# Designing a minibinder against a DUF1425 protein

The target is a DUF1425 domain-containing protein from Acidobacteriota.

Target sequence: MQFQKAAALFLLLIALAGCRSRYIATTITNDTASPVSVVQVDYPSASFGTQSLAPGQTFSYRFKIQGSGLVKMTWLTADRKEMHANGPTLSEGQEGQLAIHLRANADPTFAFTSINGR

Starting binder sequence: NAAAEEETENEPGTYFTVRMVVELAQVLIESLEKAESEEERQRAIDRFKERTRRYRSPKSQRIIRFALRKARKGEYDSEKIYAEMQAMAAAN

Modelled complex:
Amino acid sequence: MQFQKAAALFLLLIALAGCRSRYIATTITNDTASPVSVVQVDYPSASFGTQSLAPGQTFSYRFKIQGSGLVKMTWLTADRKEMHANGPTLSEGQEGQLAIHLRANADPTFAFTSINGR
Amino acid sequence: NAAAEEETENEPGTYFTVRMVVELAQVLIESLEKAESEEERQRAIDRFKERTRRYRSPKSQRIIRFALRKARKGEYDSEKIYAEMQAMAAAN
Repeated sequence: MQFQKAAALFLLLIALAGCRSRYIATTITNDTASPVSVVQVDYPSASFGTQSLAPGQTFSYRFKIQGSGLVKMTWLTADRKEMHANGPTLSEGQEGQLAIHLRANADPTFAFTSINGR
Repeated sequence: NAAAEEETENEPGTYFTVRMVVELAQVLIESLEKAESEEERQRAIDRFKERTRRYRSPKSQRIIRFALRKARKGEYDSEKIYAEMQAMAAAN
């Protein structure tokens, strides 16, 4: 009786250890000379952002990766013009860093660096 | 209290502020003020709804409903509307 209960608890603990969440550490840096606002990133499992991002400022957010899909970003210019850019497609199981840089006269850059080789 | 304005943990990976909703609603009102056709107005409304679909806090929802009501009534006094939405976001 006690061995069966200990075995069930051990199997539960193994299941918990095998089901870790994977995260993408995202940074968004405004490399322009003008402030931007309502900087928002959308992924199938996550939507996050910041109300404002001053020139040279970086916003950081770590999101849980679930599902596969395109990273999308929107923001407003100082005169409230709506801007949009597509980033990389990411897959469930990836883990690493996504560095986003807003640029004055070009689309933002999106650089993904994997920490698990995937 | 900064923690009271965060969208956290009800959906993992979701993080918004109420002030972001105010700015998106202001974009809607300004777009409607400038629109020259019903198609342009509907596109502005559709973009606003899509962008705000995950803003679920009661305060954000009140601001969203307020902006959509202004859109339906054709009331585009953008300075007055912005001030009212900022007051709604700041209310405790």

All structures and binding outcomes here are computed, not measured.

## Round 1

Pro12Ser + Gly13Asn + Tyr15Phe alters a binder loop. Pro12 grazes target Ser45, Gly13 pairs backbones with target Ser47, and Tyr15 rests against target Tyr61. The variant's predicted affinity is maintained, and the starting design remains the incumbent.

The pose shifts, and Phe15 keeps the Tyr61 contact while pairing backbones with target Ser47 and Gly49. That may offset the bond lost at position 13.

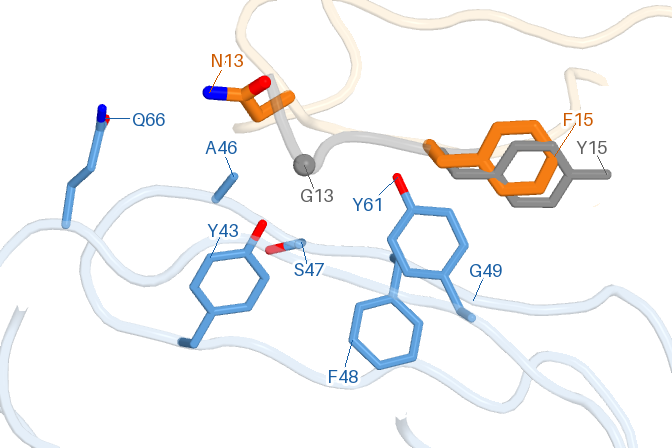
Tyr15Phe and Gly13Asn near target Ser47, Gly49 and Tyr61, with old side chains gray, new ones orange and target residues blue. Dashes in these pictures mark polar contacts in a single prediction; a bond that most other predictions lack is treated as absent in the text.

## Round 2

Glu23His + Arg47Lys changes helical residues that form salt bridges with target Arg80 and Glu82, respectively. Status of the pair: predicted affinity diminished versus the incumbent.

Lys47 preserves its bridge, whereas His23 only lies against target Val38 and Gln51. The lost charge pairing is a plausible cause.

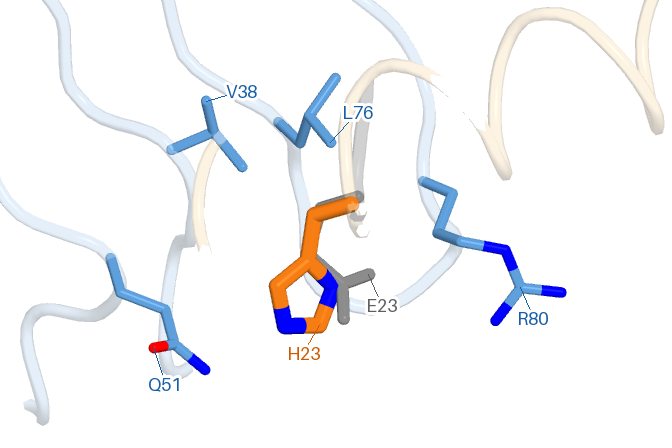
Glu23His beside target Val38, Gln51 and Arg80.

## Round 3

In Thr14Asn + Met20Phe, loop residue Thr14 brushes target Ser47, while Met20, on helix 2, covers target Val38, Gly49, Thr50 and Gln51. Introduced into this binder, the pair is a predicted improvement for binding and gives the new incumbent.

Phe20 additionally reaches target Val39 and Gln40, and Asn14 makes no lasting contact. The pose shifts: binder Ala2 meets target Phe59 and Tyr61, Ala3 pairs backbones with target Gly49, and Glu23 loses its salt bridge. A flat ring probably suits the strand surface left open by Gly49, although neither change is tested alone.

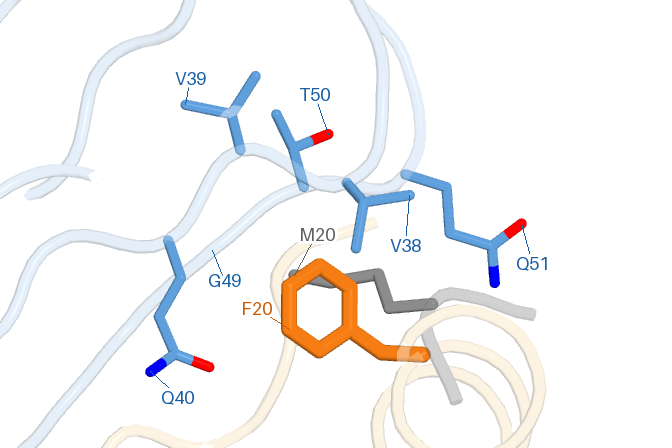
Met20Phe with target Val38 to Gln40 and Gly49 to Gln51.

## Round 4

Arg19Ser + Lys34Ala + Glu38Pro spans binder helices 2 and 3. Of these residues, only Arg19 steadily touches the target, at Gln51. The changes leave the design a weaker predicted binder.

Ser19 hardly reaches Gln51, and the contacts of binder Ala2 and Ala3 give way to hydrogen bonds from loop residues 13 to 15. Shortening Arg19 may cost useful packing, and proline could also affect helix 3.

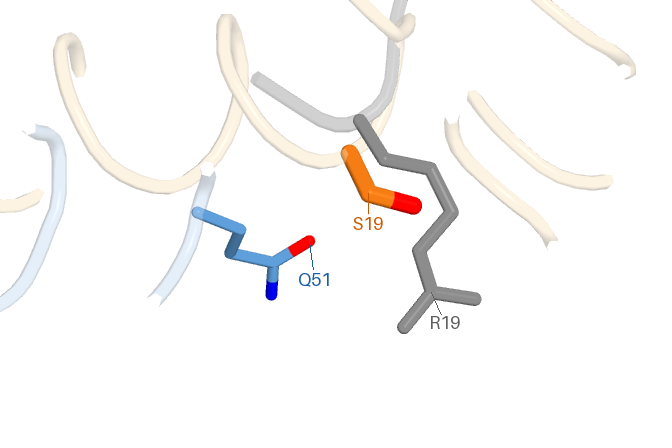
Arg19Ser beside target Gln51.

## Round 5

Phe20Met + Val27Arg + Glu30Asp runs along helix 2. Phe20 covers the target's Val38 and Gly49 patch, Val27 touches target Leu76 and Glu82, and Glu30 pairs with target Arg80. The variant's modelled affinity decreases sharply.

Asp30 keeps the salt bridge and Arg27 bonds to Arg80's backbone, but Met20 misses target Val39 and Gln40 in the shifted pose. Losing the ring likely contributes, consistent with round 3.

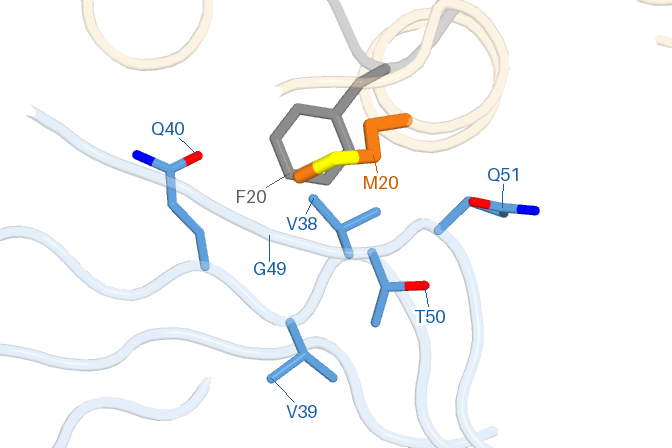
Phe20Met with target Val38, Val39, Gln40 and Gly49.

## Round 6

Next is Glu5Gln + Lys34Glu + Arg51Trp. Glu5, on helix 1, hydrogen-bonds to target Tyr43, Ser47 and Tyr61, and Lys34 has no steady partner. Arg51, on helix 3, bonds to target Val38, Gln40 and Thr74 and pairs with Glu82. Status of this set: computed affinity diminished versus the incumbent.

Gln5 disengages as the pose moves. Trp51 lies against target Val38 and Leu76 and hydrogen-bonds to Glu82, but cannot form a salt bridge. Either loss of polar contacts could be responsible.

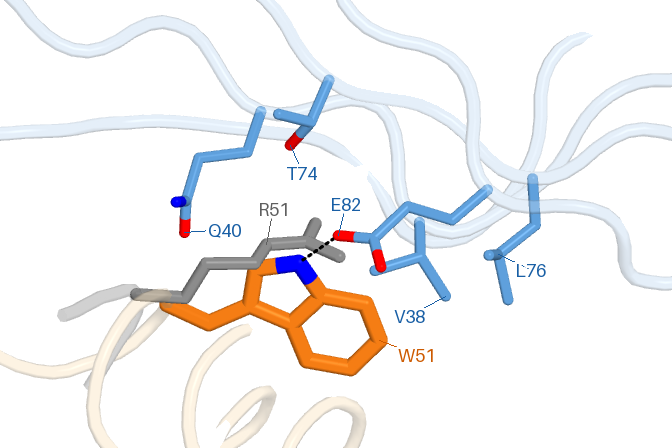
Arg51Trp among target Val38, Gln40, Thr74, Leu76 and Glu82.

## Round 7

Arg19Ser + Lys34Ala repeats round 4 without the proline. Arg19 leans on target Gln51, and Lys34 is outside the interface. In this binder, the pair is a predicted setback for binding.

Ser19 again only skims Gln51, and the pose shifts. The proline is therefore unnecessary for a decline, and the shortened residue 19 is the likelier cause.

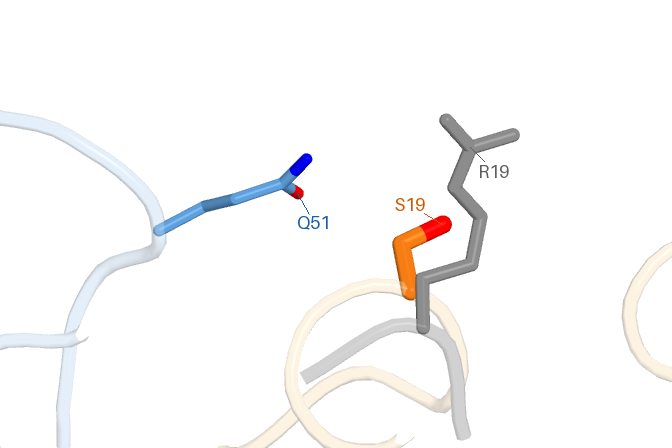
Arg19Ser next to target Gln51.

## Round 8

Phe20Tyr + Arg54Leu + Tyr55Asp changes the ring over target Gly49 and two loop residues. Arg54 bonds to the backbone of target Tyr43, Pro44 and Ala46, and Tyr55 bonds to target Gln40. The changes leave a much weaker binder in the prediction.

Tyr20 gains hydrogen bonds to target Val39 and Gln40, but Leu54 merely grazes target Ser45 and Asp55 loses contact. Leucine's side chain cannot donate hydrogen bonds as arginine's does, which may explain part of the drop.

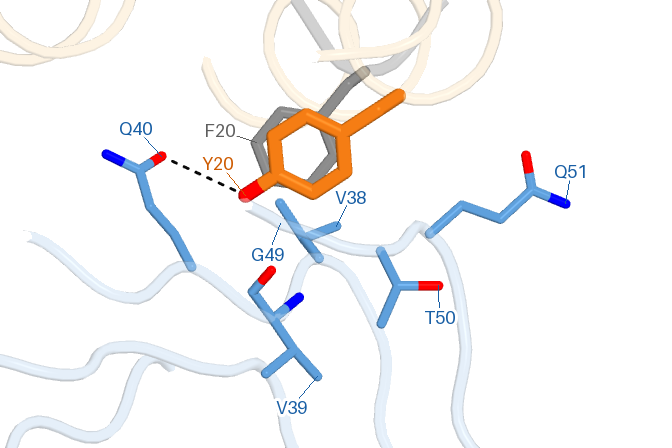
Phe20Tyr with target Val38, Val39, Gln40 and Gly49.

## Round 9

In Ala3Thr + Phe20Thr + Arg54Tyr, Ala3 and Phe20 both contact target Gly49, while Arg54 holds the target backbone around Pro44. The variant's expected affinity falls steeply.

Thr3 detaches, Thr20 scarcely reaches target Val38 and Gln51, and Tyr54 lies along target Ser45 to Ser47 without arginine's hydrogen bonds. Losing both ring packing and polar anchoring probably matters.

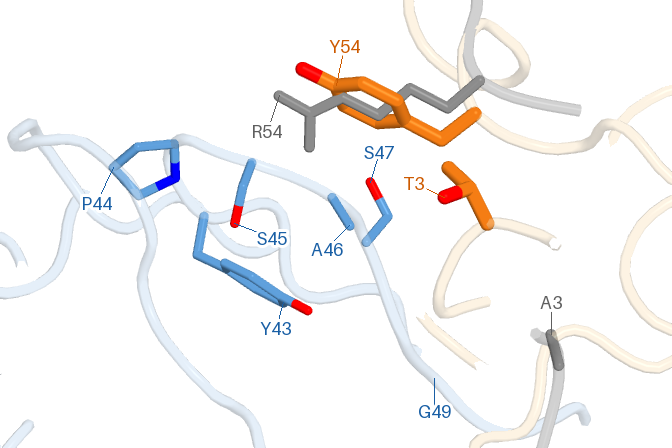
Arg54Tyr and Ala3Thr near target Tyr43 to Ser47 and Gly49.

## Round 10

Ala2Glu + Glu30Ala replaces the helix 1 alanine against target Phe59 and Tyr61, and the glutamate paired with target Arg80. Status of the pair: predicted affinity greatly diminished versus the incumbent.

Neither new residue holds a contact, and binder Ala3 and Glu5 lose their backbone pairing with the target. A charge beside the aromatic patch, the missing salt bridge, or both could account for this.

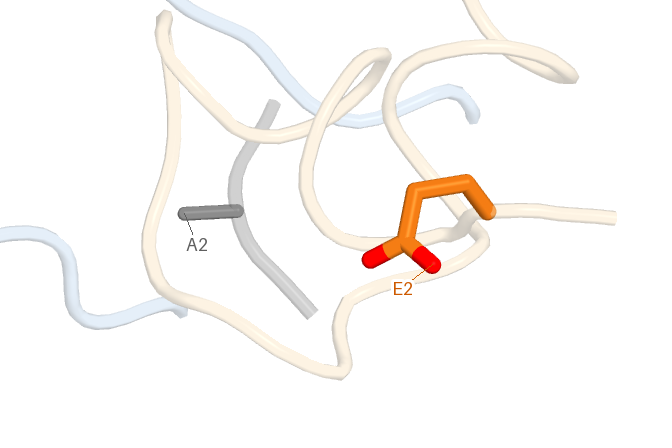
Ala2Glu, with the old binder laid onto the new pose and no target residue near enough to draw.

## Round 11

In Pro12Gly + Lys34Ala + Tyr55Ile, neither Pro12 nor Lys34 has a steady target partner, while Tyr55 touches and hydrogen-bonds to target Gln40. Introduced together, the changes are a large predicted improvement for binding, and all carry forward into the new incumbent.

Gly12 only brushes target Ser45 and Ala46, and Ala34 and Ile55 make no lasting contact, so their own contacts do not explain the gain. The pose shifts: binder Ala2 and Ala3 let go, while Gly13 and Asn14 bond to target Tyr61 and Ser47, respectively. Glycine's flexibility may help the loop settle along the target strand, but no change is isolated, and similar bonds accompany the decline in round 4.

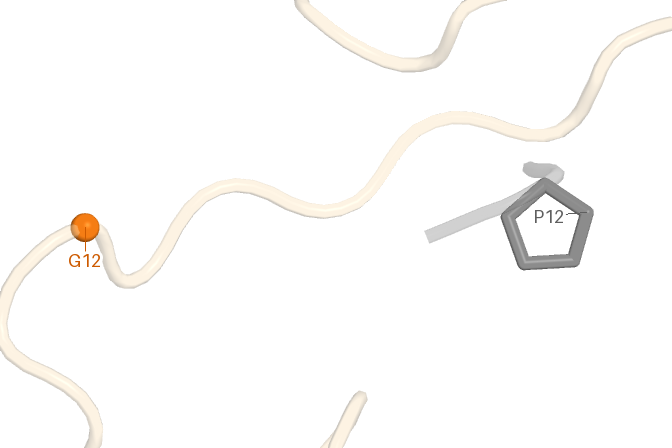
Pro12Gly, with the old binder overlaid on the new pose and no target residue within drawing range.

## Round 12

In Glu11Thr + Phe20Leu + Glu30Lys, loop residue Glu11 is free of the target, Phe20 covers its usual patch, and Glu30 bridges to target Arg80. The set leaves the design a far weaker predicted binder.

Leu20 misses target Gln40, Lys30 puts a like charge beside Arg80, and binder Phe16 comes off target Phe48 and Gly49. Reduced packing and charge repulsion are both plausible causes.

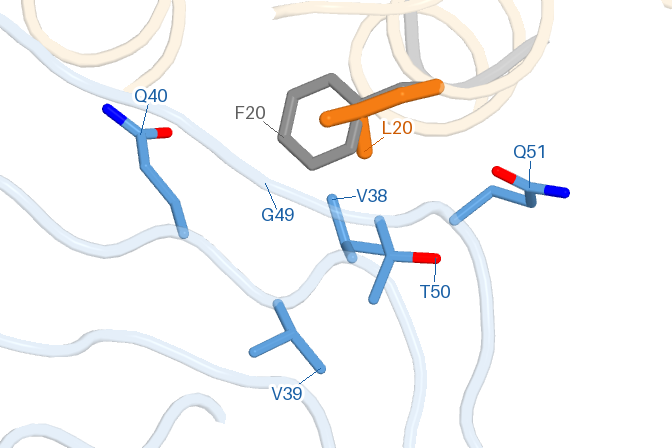
Phe20Leu with target Val38, Gln40, Gly49 and Gln51.

## Round 13

Glu6Met + Arg51Leu replaces a helix 1 residue that skims target Tyr61, and the arginine linking target Val38, Gln40, Thr74 and Glu82. The variant's computed affinity decreases.

Met6 has no steady contact, and Leu51 retains only its backbone bond to Gln40. As with tryptophan in round 6, an uncharged replacement seems unable to sustain this polar network.

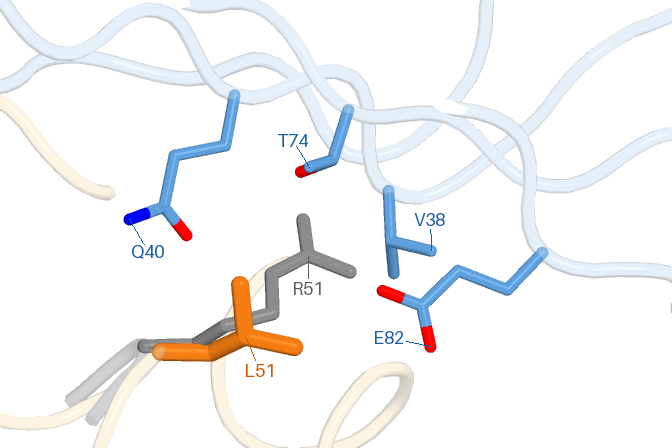
Arg51Leu among target Val38, Gln40, Thr74 and Glu82.

## Round 14

In Glu9Asp + Asn14Ser + Val27Ala, loop residue Glu9 lacks a target partner, Asn14 touches target Ala46 and bonds to Ser47's backbone, and Val27 now only grazes target Val38, Leu76 and Arg80. Status of the set: predicted affinity retained, with the incumbent unchanged.

Ser14 keeps the hydrogen bond, and Ala27 remains marginal. The trimmed side chains apparently contribute little packing in this pose.

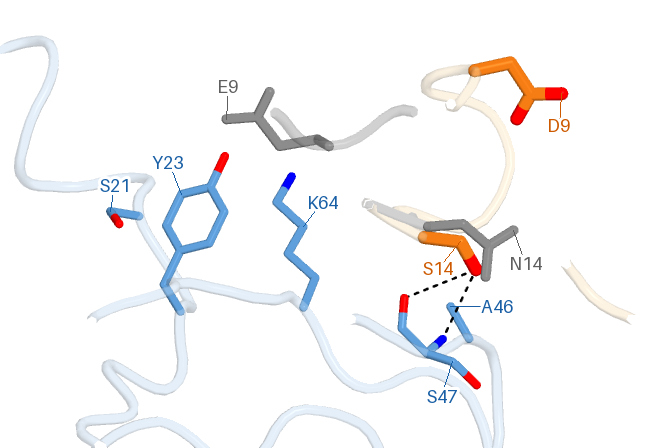
Asn14Ser and Glu9Asp with target Ser21, Tyr23, Ala46, Ser47 and Lys64.

## Round 15

Glu9Asp + Asn14Ser keeps Val27 while changing the unengaged Glu9 and the asparagine bonded to target Ser47. In this binder, the pair is neutral for modelled binding, so the incumbent stays.

Ser14 again bonds to Ser47's backbone, though binder Tyr15 leaves target Phe59. Comparison with round 14 suggests that valine and alanine serve about equally at position 27.

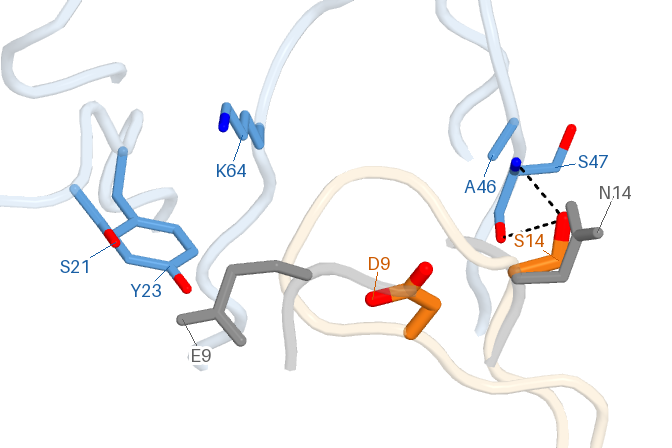
Asn14Ser and Glu9Asp, shown with target residues including Ala46 and Ser47.

## Round 16

In Glu7Met + Phe20His + Arg51Leu, Glu7 sits on helix 1 without a steady contact, while Phe20 and Arg51 both engage target Val38 and Gln40. The changes leave a much weaker predicted binder.

His20 hydrogen-bonds to target Gln40 and Thr50 but covers less of the patch, and Leu51 again loses the salt bridge. The drop exceeds that of round 13, which suggests a cost from histidine, although the helix 1 changes also differ.

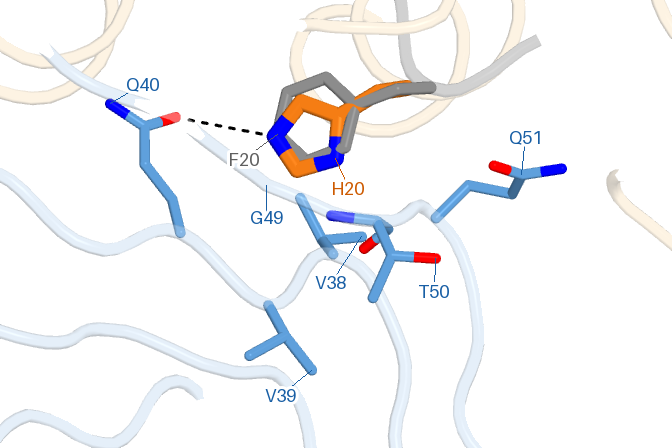
Phe20His with target Val38, Gln40, Gly49 and Thr50.

## The final design and what the target wants

The best design comes from round 11 and carries Pro12Gly + Thr14Asn + Met20Phe + Lys34Ala + Tyr55Ile. Its predicted binding is far better than the starting design's.

Final sequence: NAAAEEETENEGGNYFTVRFVVELAQVLIESLEAAESEEERQRAIDRFKERTRRIRSPKSQRIIRFALRKARKGEYDSEKIYAEMQAMAAAN

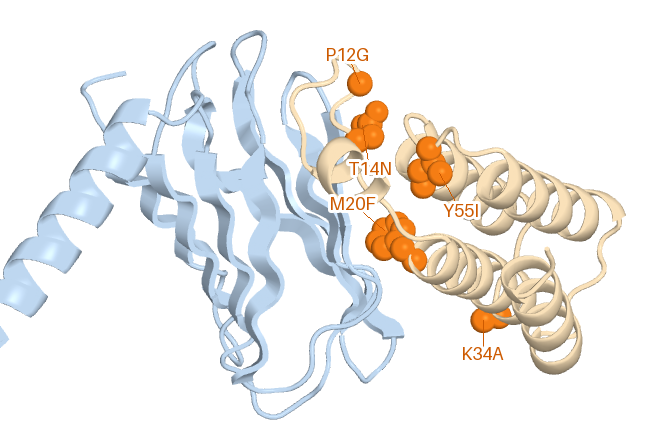
The final complex, with the target pale blue, the binder pale orange and side chains that differ from the start as orange spheres.

The predictions favor phenylalanine at binder position 20, spread over target Val38, Gln40 and Gly49 to Gln51. Every variant replacing it with methionine, leucine, threonine, histidine or tyrosine fares far worse, though always alongside other changes.

Nearby, they favor a loop that follows the target strand, with binder Tyr15 pairing backbones with target Ser47 and Gly49, and binder Phe16 packed alongside. Position 14 accepts asparagine or serine, and position 27 valine or alanine.

Around this center, the favored design keeps charged side chains: Glu30 for target Arg80, Arg47 and Arg51 for target Glu82, Arg54 for the target backbone around Pro44, and Arg19 against target Gln51. The predictions argue against shortening Arg19, removing or reversing the charge at 30, replacing Arg51 or Arg54 with hydrophobic or aromatic residues, and making position 20 smaller or more polar.